The target was a DUF2188 domain-containing protein from an unclassified Devosia, possibly just one domain of it. The site lay along a strand near its C-terminus, taking in neighbouring loops and the side of a helix.

Target sequence: MTIYRLIPSAPPEDAGWQLALNHGEVVVRAHSTGEARAVAALEEASIRAHGVPPTTTQVVASAFRNEKLYTVKQDDSGAFDDAGPVRVLRGEFLFPVGYEGLKID

Starting nanobody: QVQLVESGGGLVQAGGSLRLSCAASGSISSYNTMGWYRQAPGKERELVAAITSSGSTNYADSVKGRFTISRDNAKNTVYLQMNSLKPEDTAVYYCNFRGKEPIGRRVFIEDYWGKGTPVTVSS

Modelled complex:
Amino acid sequence: MTIYRLIPSAPPEDAGWQLALNHGEVVVRAHSTGEARAVAALEEASIRAHGVPPTTTQVVASAFRNEKLYTVKQDDSGAFDDAGPVRVLRGEFLFPVGYEGLKID
Amino acid sequence: QVQLVESGGGLVQAGGSLRLSCAASGSISSYNTMGWYRQAPGKERELVAAITSSGSTNYADSVKGRFTISRDNAKNTVYLQMNSLKPEDTAVYYCNFRGKEPIGRRVFIEDYWGKGTPVTVSS
Repeated sequence: MTIYRLIPSAPPEDAGWQLALNHGEVVVRAHSTGEARAVAALEEASIRAHGVPPTTTQVVASAFRNEKLYTVKQDDSGAFDDAGPVRVLRGEFLFPVGYEGLKID
Repeated sequence: QVQLVESGGGLVQAGGSLRLSCAASGSISSYNTMGWYRQAPGKERELVAAITSSGSTNYADSVKGRFTISRDNAKNTVYLQMNSLKPEDTAVYYCNFRGKEPIGRRVFIEDYWGKGTPVTVSS
């Protein structure tokens, strides 16, 4: 396992941010950079599923799967244990526009 | 920051029992899952048992019926009762804390490990 850091690399004004949420930096334990992107996107989708959808449903693409929006680098800080399951280890995930915060369990 | 302190590991004969404890301290999120993973030499760290802050449990198939996870939310402490121990249960047992805290339009995720407590089950 490797510790990856997913970093928003497109400028804040990039048009791509109109179609996908910028969650800031996210740390993931995974086998590859591709898996790291997929796991972050799955966590994003899981969080969205626990939110209250607005009266109109809006599907938002994941920025984590877009190499123009997010760069993946190996995290060499030593702050995270590379043993354990594939998962998001640290991050602040935004709800999509129109969603309300909910109980997460 | 969350700190995790495990206790209760040791050497036990096959068929015996042990009770592990893991106390969490620091900034404890309202919604969290605590649990136990184990790692034998040369093996990957695997889930043993987990329990959510609401009391929902999840067990590895290899320990169902033998191990019981419980928690005391007032003490932020999780317990693993291990009965009918087998030599293949020999590993270092690690406490895990995974917090998810909704704040406004954000969900903060964090994940911490204890230092581990070794368990040896002899034949």

Every structure and every effect on binding here was a computational judgement, never a measurement. Numbering runs sequentially along each chain, without an antibody scheme. All mutations were in the binder, and each trial began from the best design so far, the parent sequence.

## Trial 1

We began in CDR3 with p.Arg105Lys, p.Arg106Lys and p.Phe108Trp. Arg105 had hydrogen-bonded to the backbone of target Phe95, Arg106 had formed a salt bridge with target Glu92, and Phe108 had rested on target Arg90 and Glu92.

The complex was predicted to be about as tight as before, so the parent sequence stayed. The backbone pairing, salt bridge and packing on Glu92 all survived, probably because the replacements were chemically conservative.

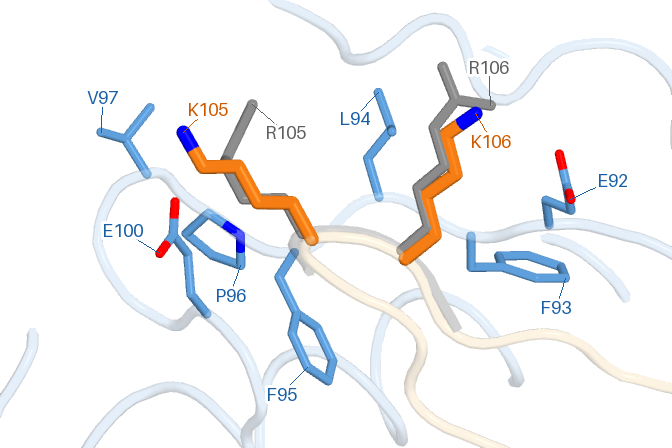
Here are p.Arg105Lys and p.Arg106Lys beside target Glu92 to Val97, with old side chains gray, new ones orange and target residues blue. Here and below, any dashes link polar atoms that lie close in one sampled model; the text counts only contacts that most of the models share.

## Trial 2

Next came p.Ser54Lys in CDR2 and p.Ile109Thr in CDR3. Ser54 had hydrogen-bonded to target Asp105, while Ile109 had nestled against target Glu43, Val88 and Phe93.

The predicted outcome was a large loss of binding. Lys54 bonded to the backbone of target Ile104 instead, and Thr109 kept only Phe93 of those packing partners. A smaller, polar residue plausibly underfilled this greasy spot, though either mutation could have been responsible.

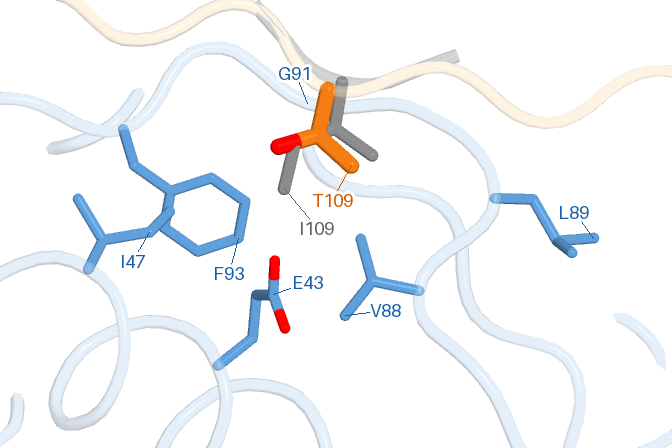
This view shows p.Ile109Thr with target Glu43, Val88 and Phe93.

## Trial 3

Here p.Ser53Arg accompanied p.Asp111Ile. Ser53 had grazed target Asp105, and Asp111 had made a salt bridge with target Arg87 and a backbone bond with target Leu89.

The parent sequence was expected to remain much the better binder. The variant had no reliable placement, leaving no contacts to inspect, but isoleucine could not have supplied the charge that complemented Arg87.

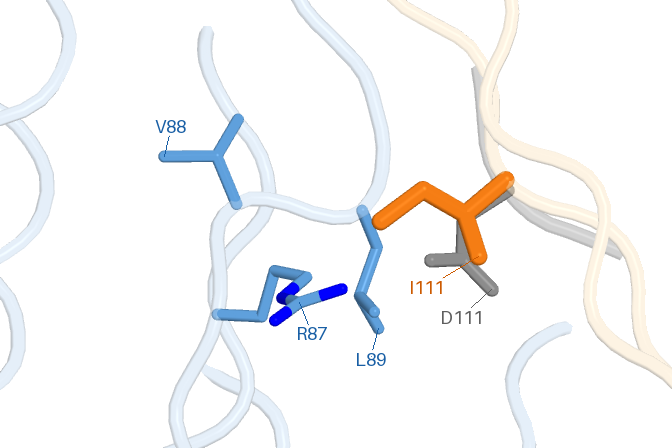
The mutation p.Asp111Ile appears beside target Arg87, Val88 and Leu89.

## Trial 4

This trial combined p.Asn96Tyr and p.Val107Trp in CDR3. Asn96 had hydrogen-bonded to target Arg87, and Val107 had sat against target Ile47 and Phe95.

Against the target, this was a steep predicted regression. Again no dependable pose emerged. Both replacements were much larger, so crowding was a reasonable guess.

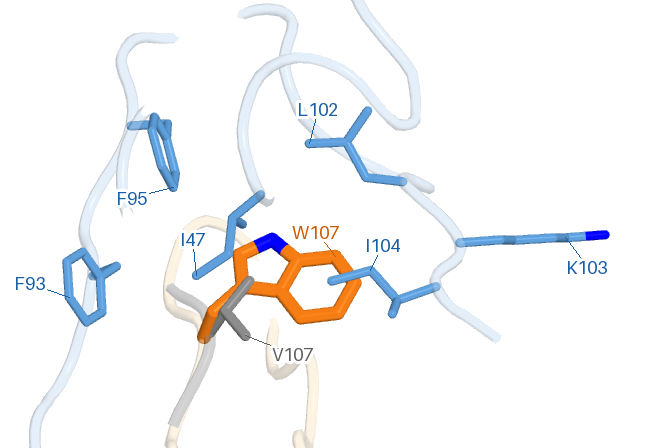
The mutation p.Val107Trp is drawn with target Ile47, Phe93 and Phe95.

## Trial 5

Two arginines changed in p.Arg98Tyr and p.Arg105Tyr. Arg98 had paired with target Glu43 and bonded to the backbone of target Val88, but also lay against the positive target Arg87. Arg105 had held the Phe95 backbone.

The complex was predicted to be tighter, and this became the parent sequence. Tyr98 gave up the salt bridge but kept the Val88 bond and the packing on Arg87. Tyr105 retained the backbone pairing and touched target Gly98, while binder Asp111 gained a salt bridge with target Arg29. Relief of repulsion near Arg87 may have helped, although neither mutation was tested alone.

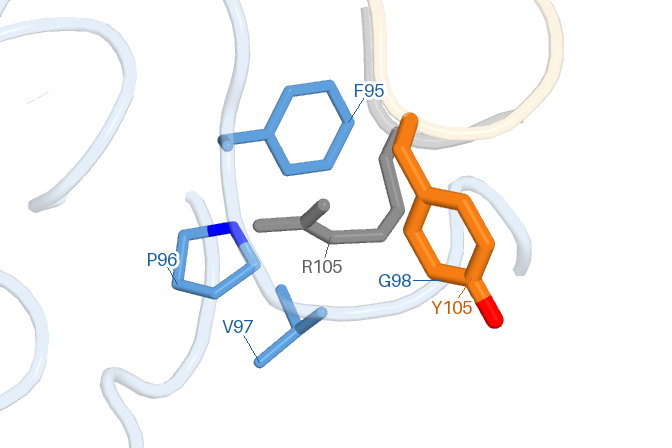
Target Phe95 to Gly98 are shown with p.Arg105Tyr.

## Trial 6

We then saw p.Asn96Asp with p.Asp111Glu. Asn96 had hydrogen-bonded to target Arg87, and Asp111 had bridged target Arg29 and Arg87.

The result was a predicted gain in binding, and both mutations were carried forward. Asp96 turned the hydrogen bond into a salt bridge, Glu111 kept both of its bridges, and binder Tyr98 now packed against target Val88. A second carboxylate probably suited this positive patch.

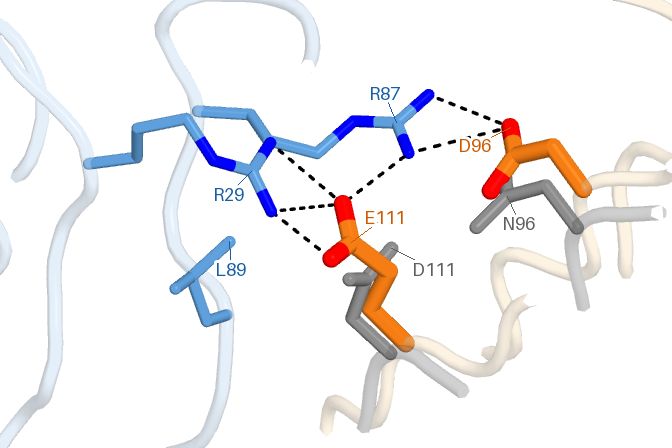
Both p.Asp111Glu and p.Asn96Asp appear with target Arg29, Arg87 and Leu89.

## Trial 7

The mutations here were p.Tyr105Asp and p.Phe108Thr. In the current parent sequence, Tyr105 had paired with the target Phe95 backbone and touched Val97, and Phe108 had leaned on target Glu92.

The variant was expected merely to match the parent sequence, which was kept. Asp105 of the binder preserved the backbone bond, Thr108 only brushed the target, and binder Arg106 traded its Glu92 salt bridge for a backbone contact. Neither ring seemed essential.

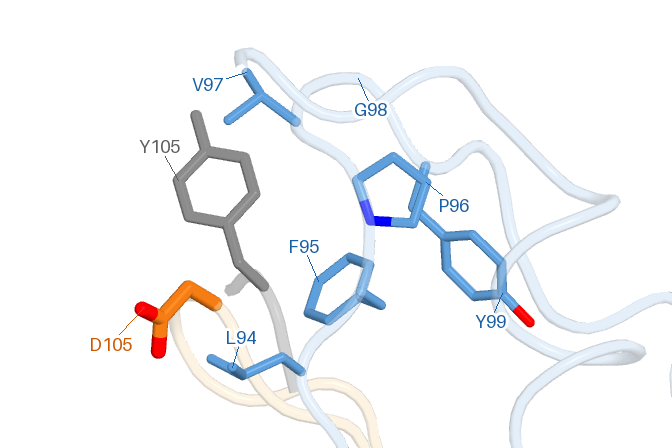
This close-up shows p.Tyr105Asp with target Leu94 to Tyr99.

## Trial 8

Two starting residues returned with p.Tyr105Arg and p.Glu111Asp. Tyr105 had contacted target Phe95 and Val97, and Glu111 had engaged target Arg29, Arg87 and Leu89.

This registered as a predicted step backward. Both replacements kept those partners, although binder Tyr98 lost its packing on target Val88. The contacts offered little explanation.

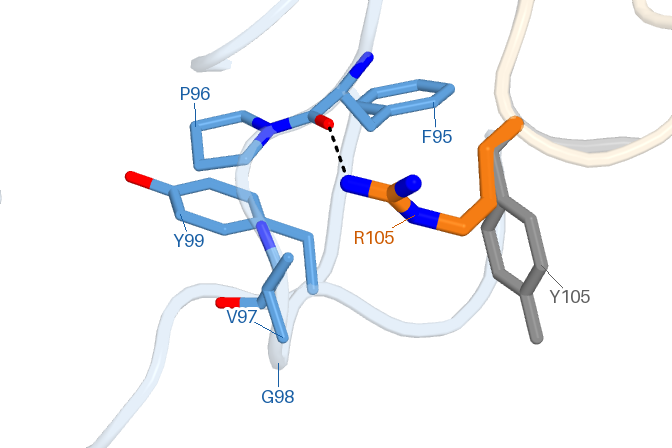
Target Phe95 to Tyr99 are drawn alongside p.Tyr105Arg.

## Trial 9

Now came p.Asn32Ser in CDR1 and p.Ser53Tyr in CDR2. Asn32 had made no lasting contact, and Ser53 had only skimmed target Asp105.

The modelled complex was about as tight as before, so nothing was adopted. Neither new residue touched the target consistently, which probably explained the indifference.

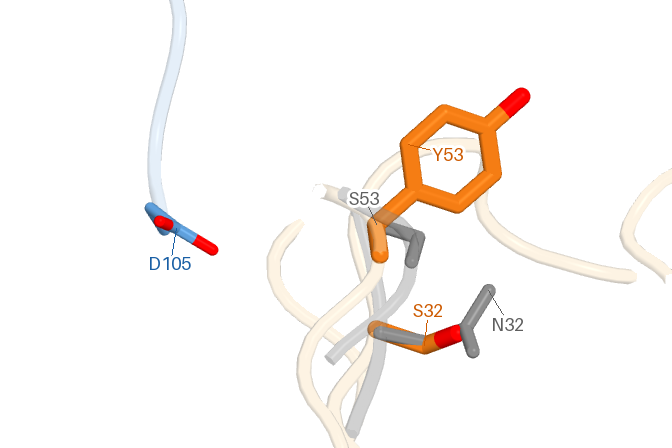
The mutations p.Ser53Tyr and p.Asn32Ser are shown with target Asp105.

## Trial 10

This trial paired p.Tyr105Phe with p.Arg106Glu. Tyr105 had met target Phe95 and Val97, while Arg106 had bridged to target Glu92 and lain against Leu94.

The computed outcome was a large loss of binding, with no trustworthy pose. Binder position 105 had accepted quite different residues, so the likelier cause was a negative charge placed opposite Glu92.

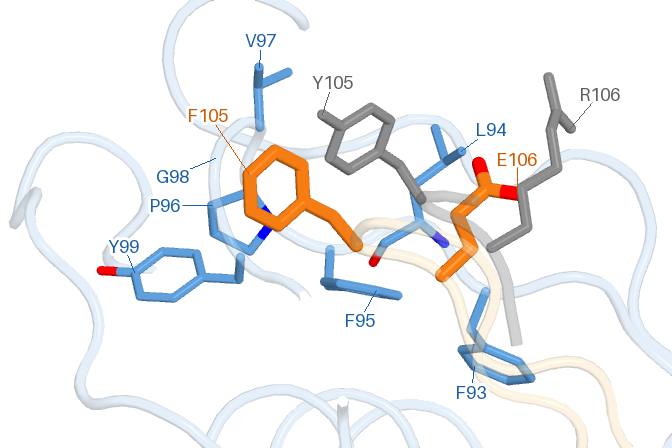
Laid onto the earlier pose, p.Tyr105Phe and p.Arg106Glu appear with target Phe93 to Tyr99.

## Trial 11

Next were p.Gly104Tyr and p.Ile109Ala. Gly104 had lightly touched target Phe95, and Ile109 had filled the space by target Glu43, Val88 and Phe93.

The parent sequence was predicted to bind far better, and the variant could not be placed reliably. Shrinking Ile109 may again have left a cavity, though losing a flexible glycine could also have strained the loop.

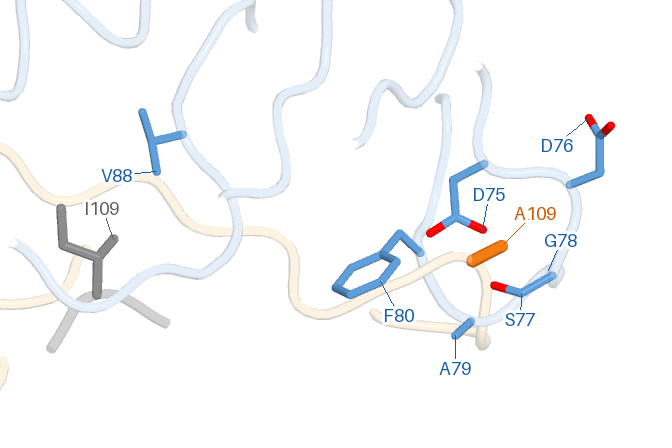
Overlaid on the earlier pose, p.Ile109Ala is drawn with target Asp75 to Phe80 and Val88.

## Trial 12

Three mutations came together: p.Thr52Trp, p.Tyr98Leu and p.Phe108Leu. Thr52 had touched target Asp105, Tyr98 had contacted target Arg87 and Val88, and Phe108 had rested on target Glu92.

Predicted binding showed no real change, and the parent sequence stood. Trp52 and Leu108 kept the same partners, while Leu98 held Arg87 but lost Val88. The tyrosine's hydrogen bond appeared dispensable, at least in this combination.

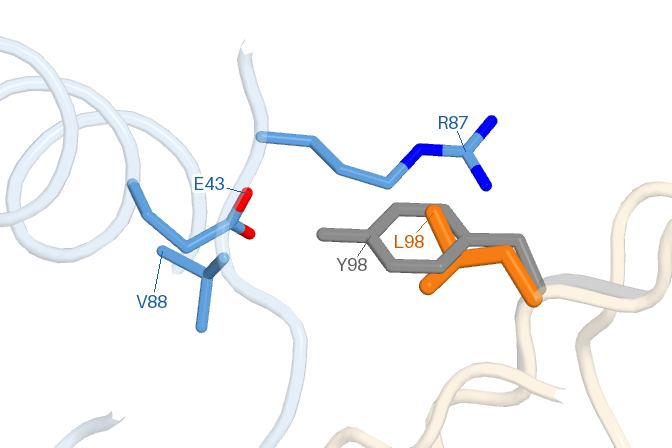
Here p.Tyr98Leu is shown with target Glu43, Arg87 and Val88.

## Trial 13

This set comprised p.Gly99Ser, p.Arg106Lys and p.Phe108Arg. Gly99 had lacked a regular partner, Arg106 had contacted target Glu92 and Leu94, and Phe108 had packed against Glu92.

The complex was expected to be tighter, making this the new parent sequence. Lys106 and Arg108 both formed salt bridges with Glu92, while Ser99 stayed out of steady contact. The added positive charge was a plausible contributor, but it was never isolated.

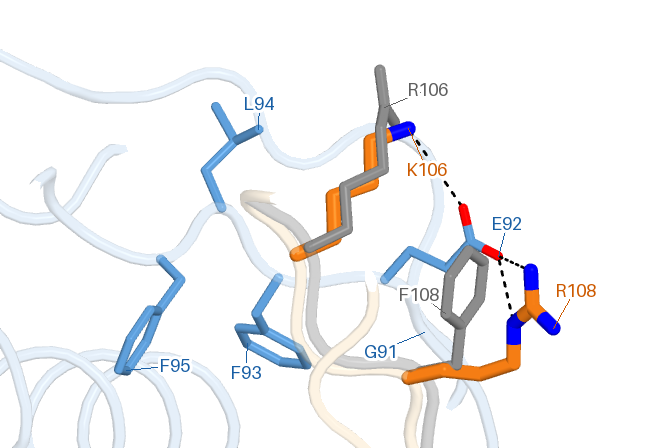
The pair p.Arg106Lys and p.Phe108Arg appears with target Gly91 to Phe95.

## Trial 14

Then came p.Tyr98Gln and p.Val107Phe. Tyr98 had lain on target Arg87 and bonded to the Val88 backbone, and Val107 had packed against target Ile47 and Ile104.

The predicted outcome was weaker binding. Gln98 lost the hydrogen bond, while Phe107 additionally reached target Tyr99 and Leu102. More contacts evidently did not ensure a better fit, perhaps because the ring was too bulky.

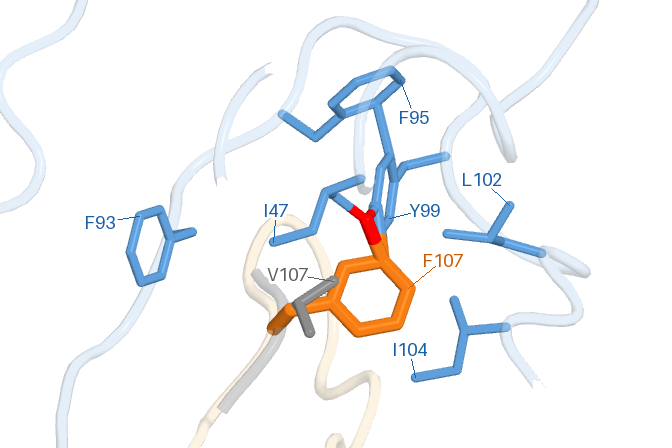
Target Ile47, Tyr99, Leu102 and Ile104 are shown with p.Val107Phe.

## Trial 15

Here the mutations were p.Asp96Tyr and p.Tyr98Phe. Asp96 had formed a salt bridge with target Arg87, and Tyr98 had contacted Arg87 and the target Val88 backbone.

The parent sequence was computed to be by far the better binder. Tyr96 offered Arg87 only a hydrogen bond, Phe98 lost the Val88 bond, and binder Glu111 lost its Arg87 bridge too. Since Leu98 had managed without the Val88 bond, disruption around Arg87 seemed the likelier cause.

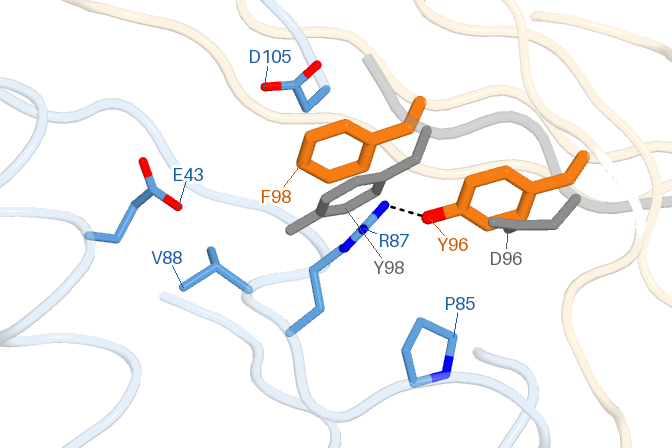
This view shows p.Tyr98Phe and p.Asp96Tyr with target Glu43, Arg87 and Val88.

## Trial 16

This trial joined p.Ser53Lys to p.Glu111Val. Ser53 had by now hydrogen-bonded to target Asp105, and Glu111 had bridged target Arg29 and Arg87.

The prediction was a sharp regression. Lys53 found no stable partner, and Val111 kept only target Leu89. Losing both salt bridges probably mattered, although here, as in trial 3, position 53 also became positive.

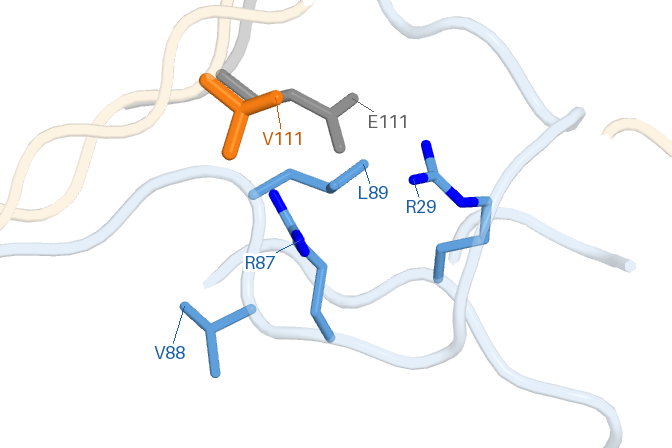
The mutation p.Glu111Val is drawn with target Arg29, Arg87 and Leu89.

## Trial 17

The mutations were p.Gly104Lys and p.Val107Asp. Gly104 had made no consistent contact, whereas Val107 had packed against target Ile47 and Ile104 and paired with the Phe93 backbone.

The complex was predicted to be much looser and had no credible pose. Burying a carboxylate among isoleucines was probably costly, though replacing the glycine may also have contributed.

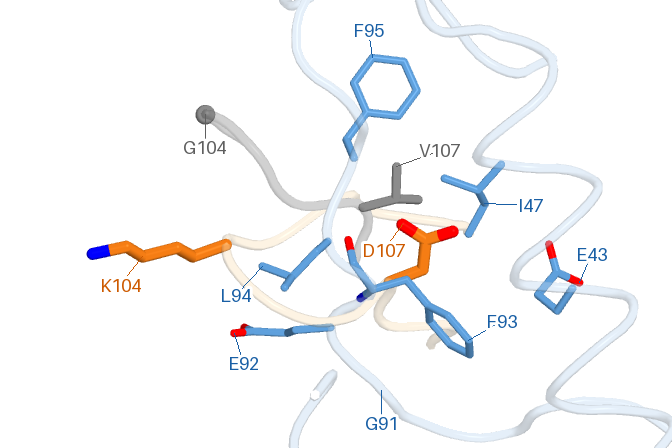
Superimposed on the earlier pose, p.Val107Asp and p.Gly104Lys appear with target Glu43, Ile47 and Gly91 to Phe95.

## The resulting design

The best design came from trial 13 and carried the mutations of trials 5, 6 and 13. It was predicted to bind far better than the start, with a confidently modelled interface.

Final sequence: QVQLVESGGGLVQAGGSLRLSCAASGSISSYNTMGWYRQAPGKERELVAAITSSGSTNYADSVKGRFTISRDNAKNTVYLQMNSLKPEDTAVYYCDFYSKEPIGYKVRIEEYWGKGTPVTVSS

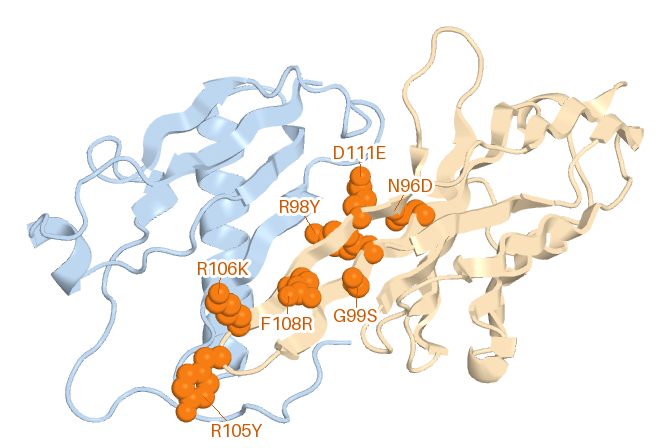
The whole final complex has the target in pale blue, the binder in pale orange and the changed side chains as orange spheres.

So what did this target want? The predictions favored a CDR3 paired backbone to backbone with target Leu89, Gly91, Phe93 and Phe95. Along it, they favored acidic residues at binder positions 96 and 111, facing the target's Arg87 and Arg29, and basic ones at 106 and 108, facing Glu92. Between these sat the hydrophobic anchors, compact Val107 and the larger Ile109. An uncharged residue, best seen with tyrosine, suited position 98, while 105 and 108 tolerated variety.

With the caution that mutations always came in groups, the predictions argued against tyrosine at 96, replacing Gly104, negative charge at 106, bulk or charge at 107, shrinking 109, and removing the acid at 111.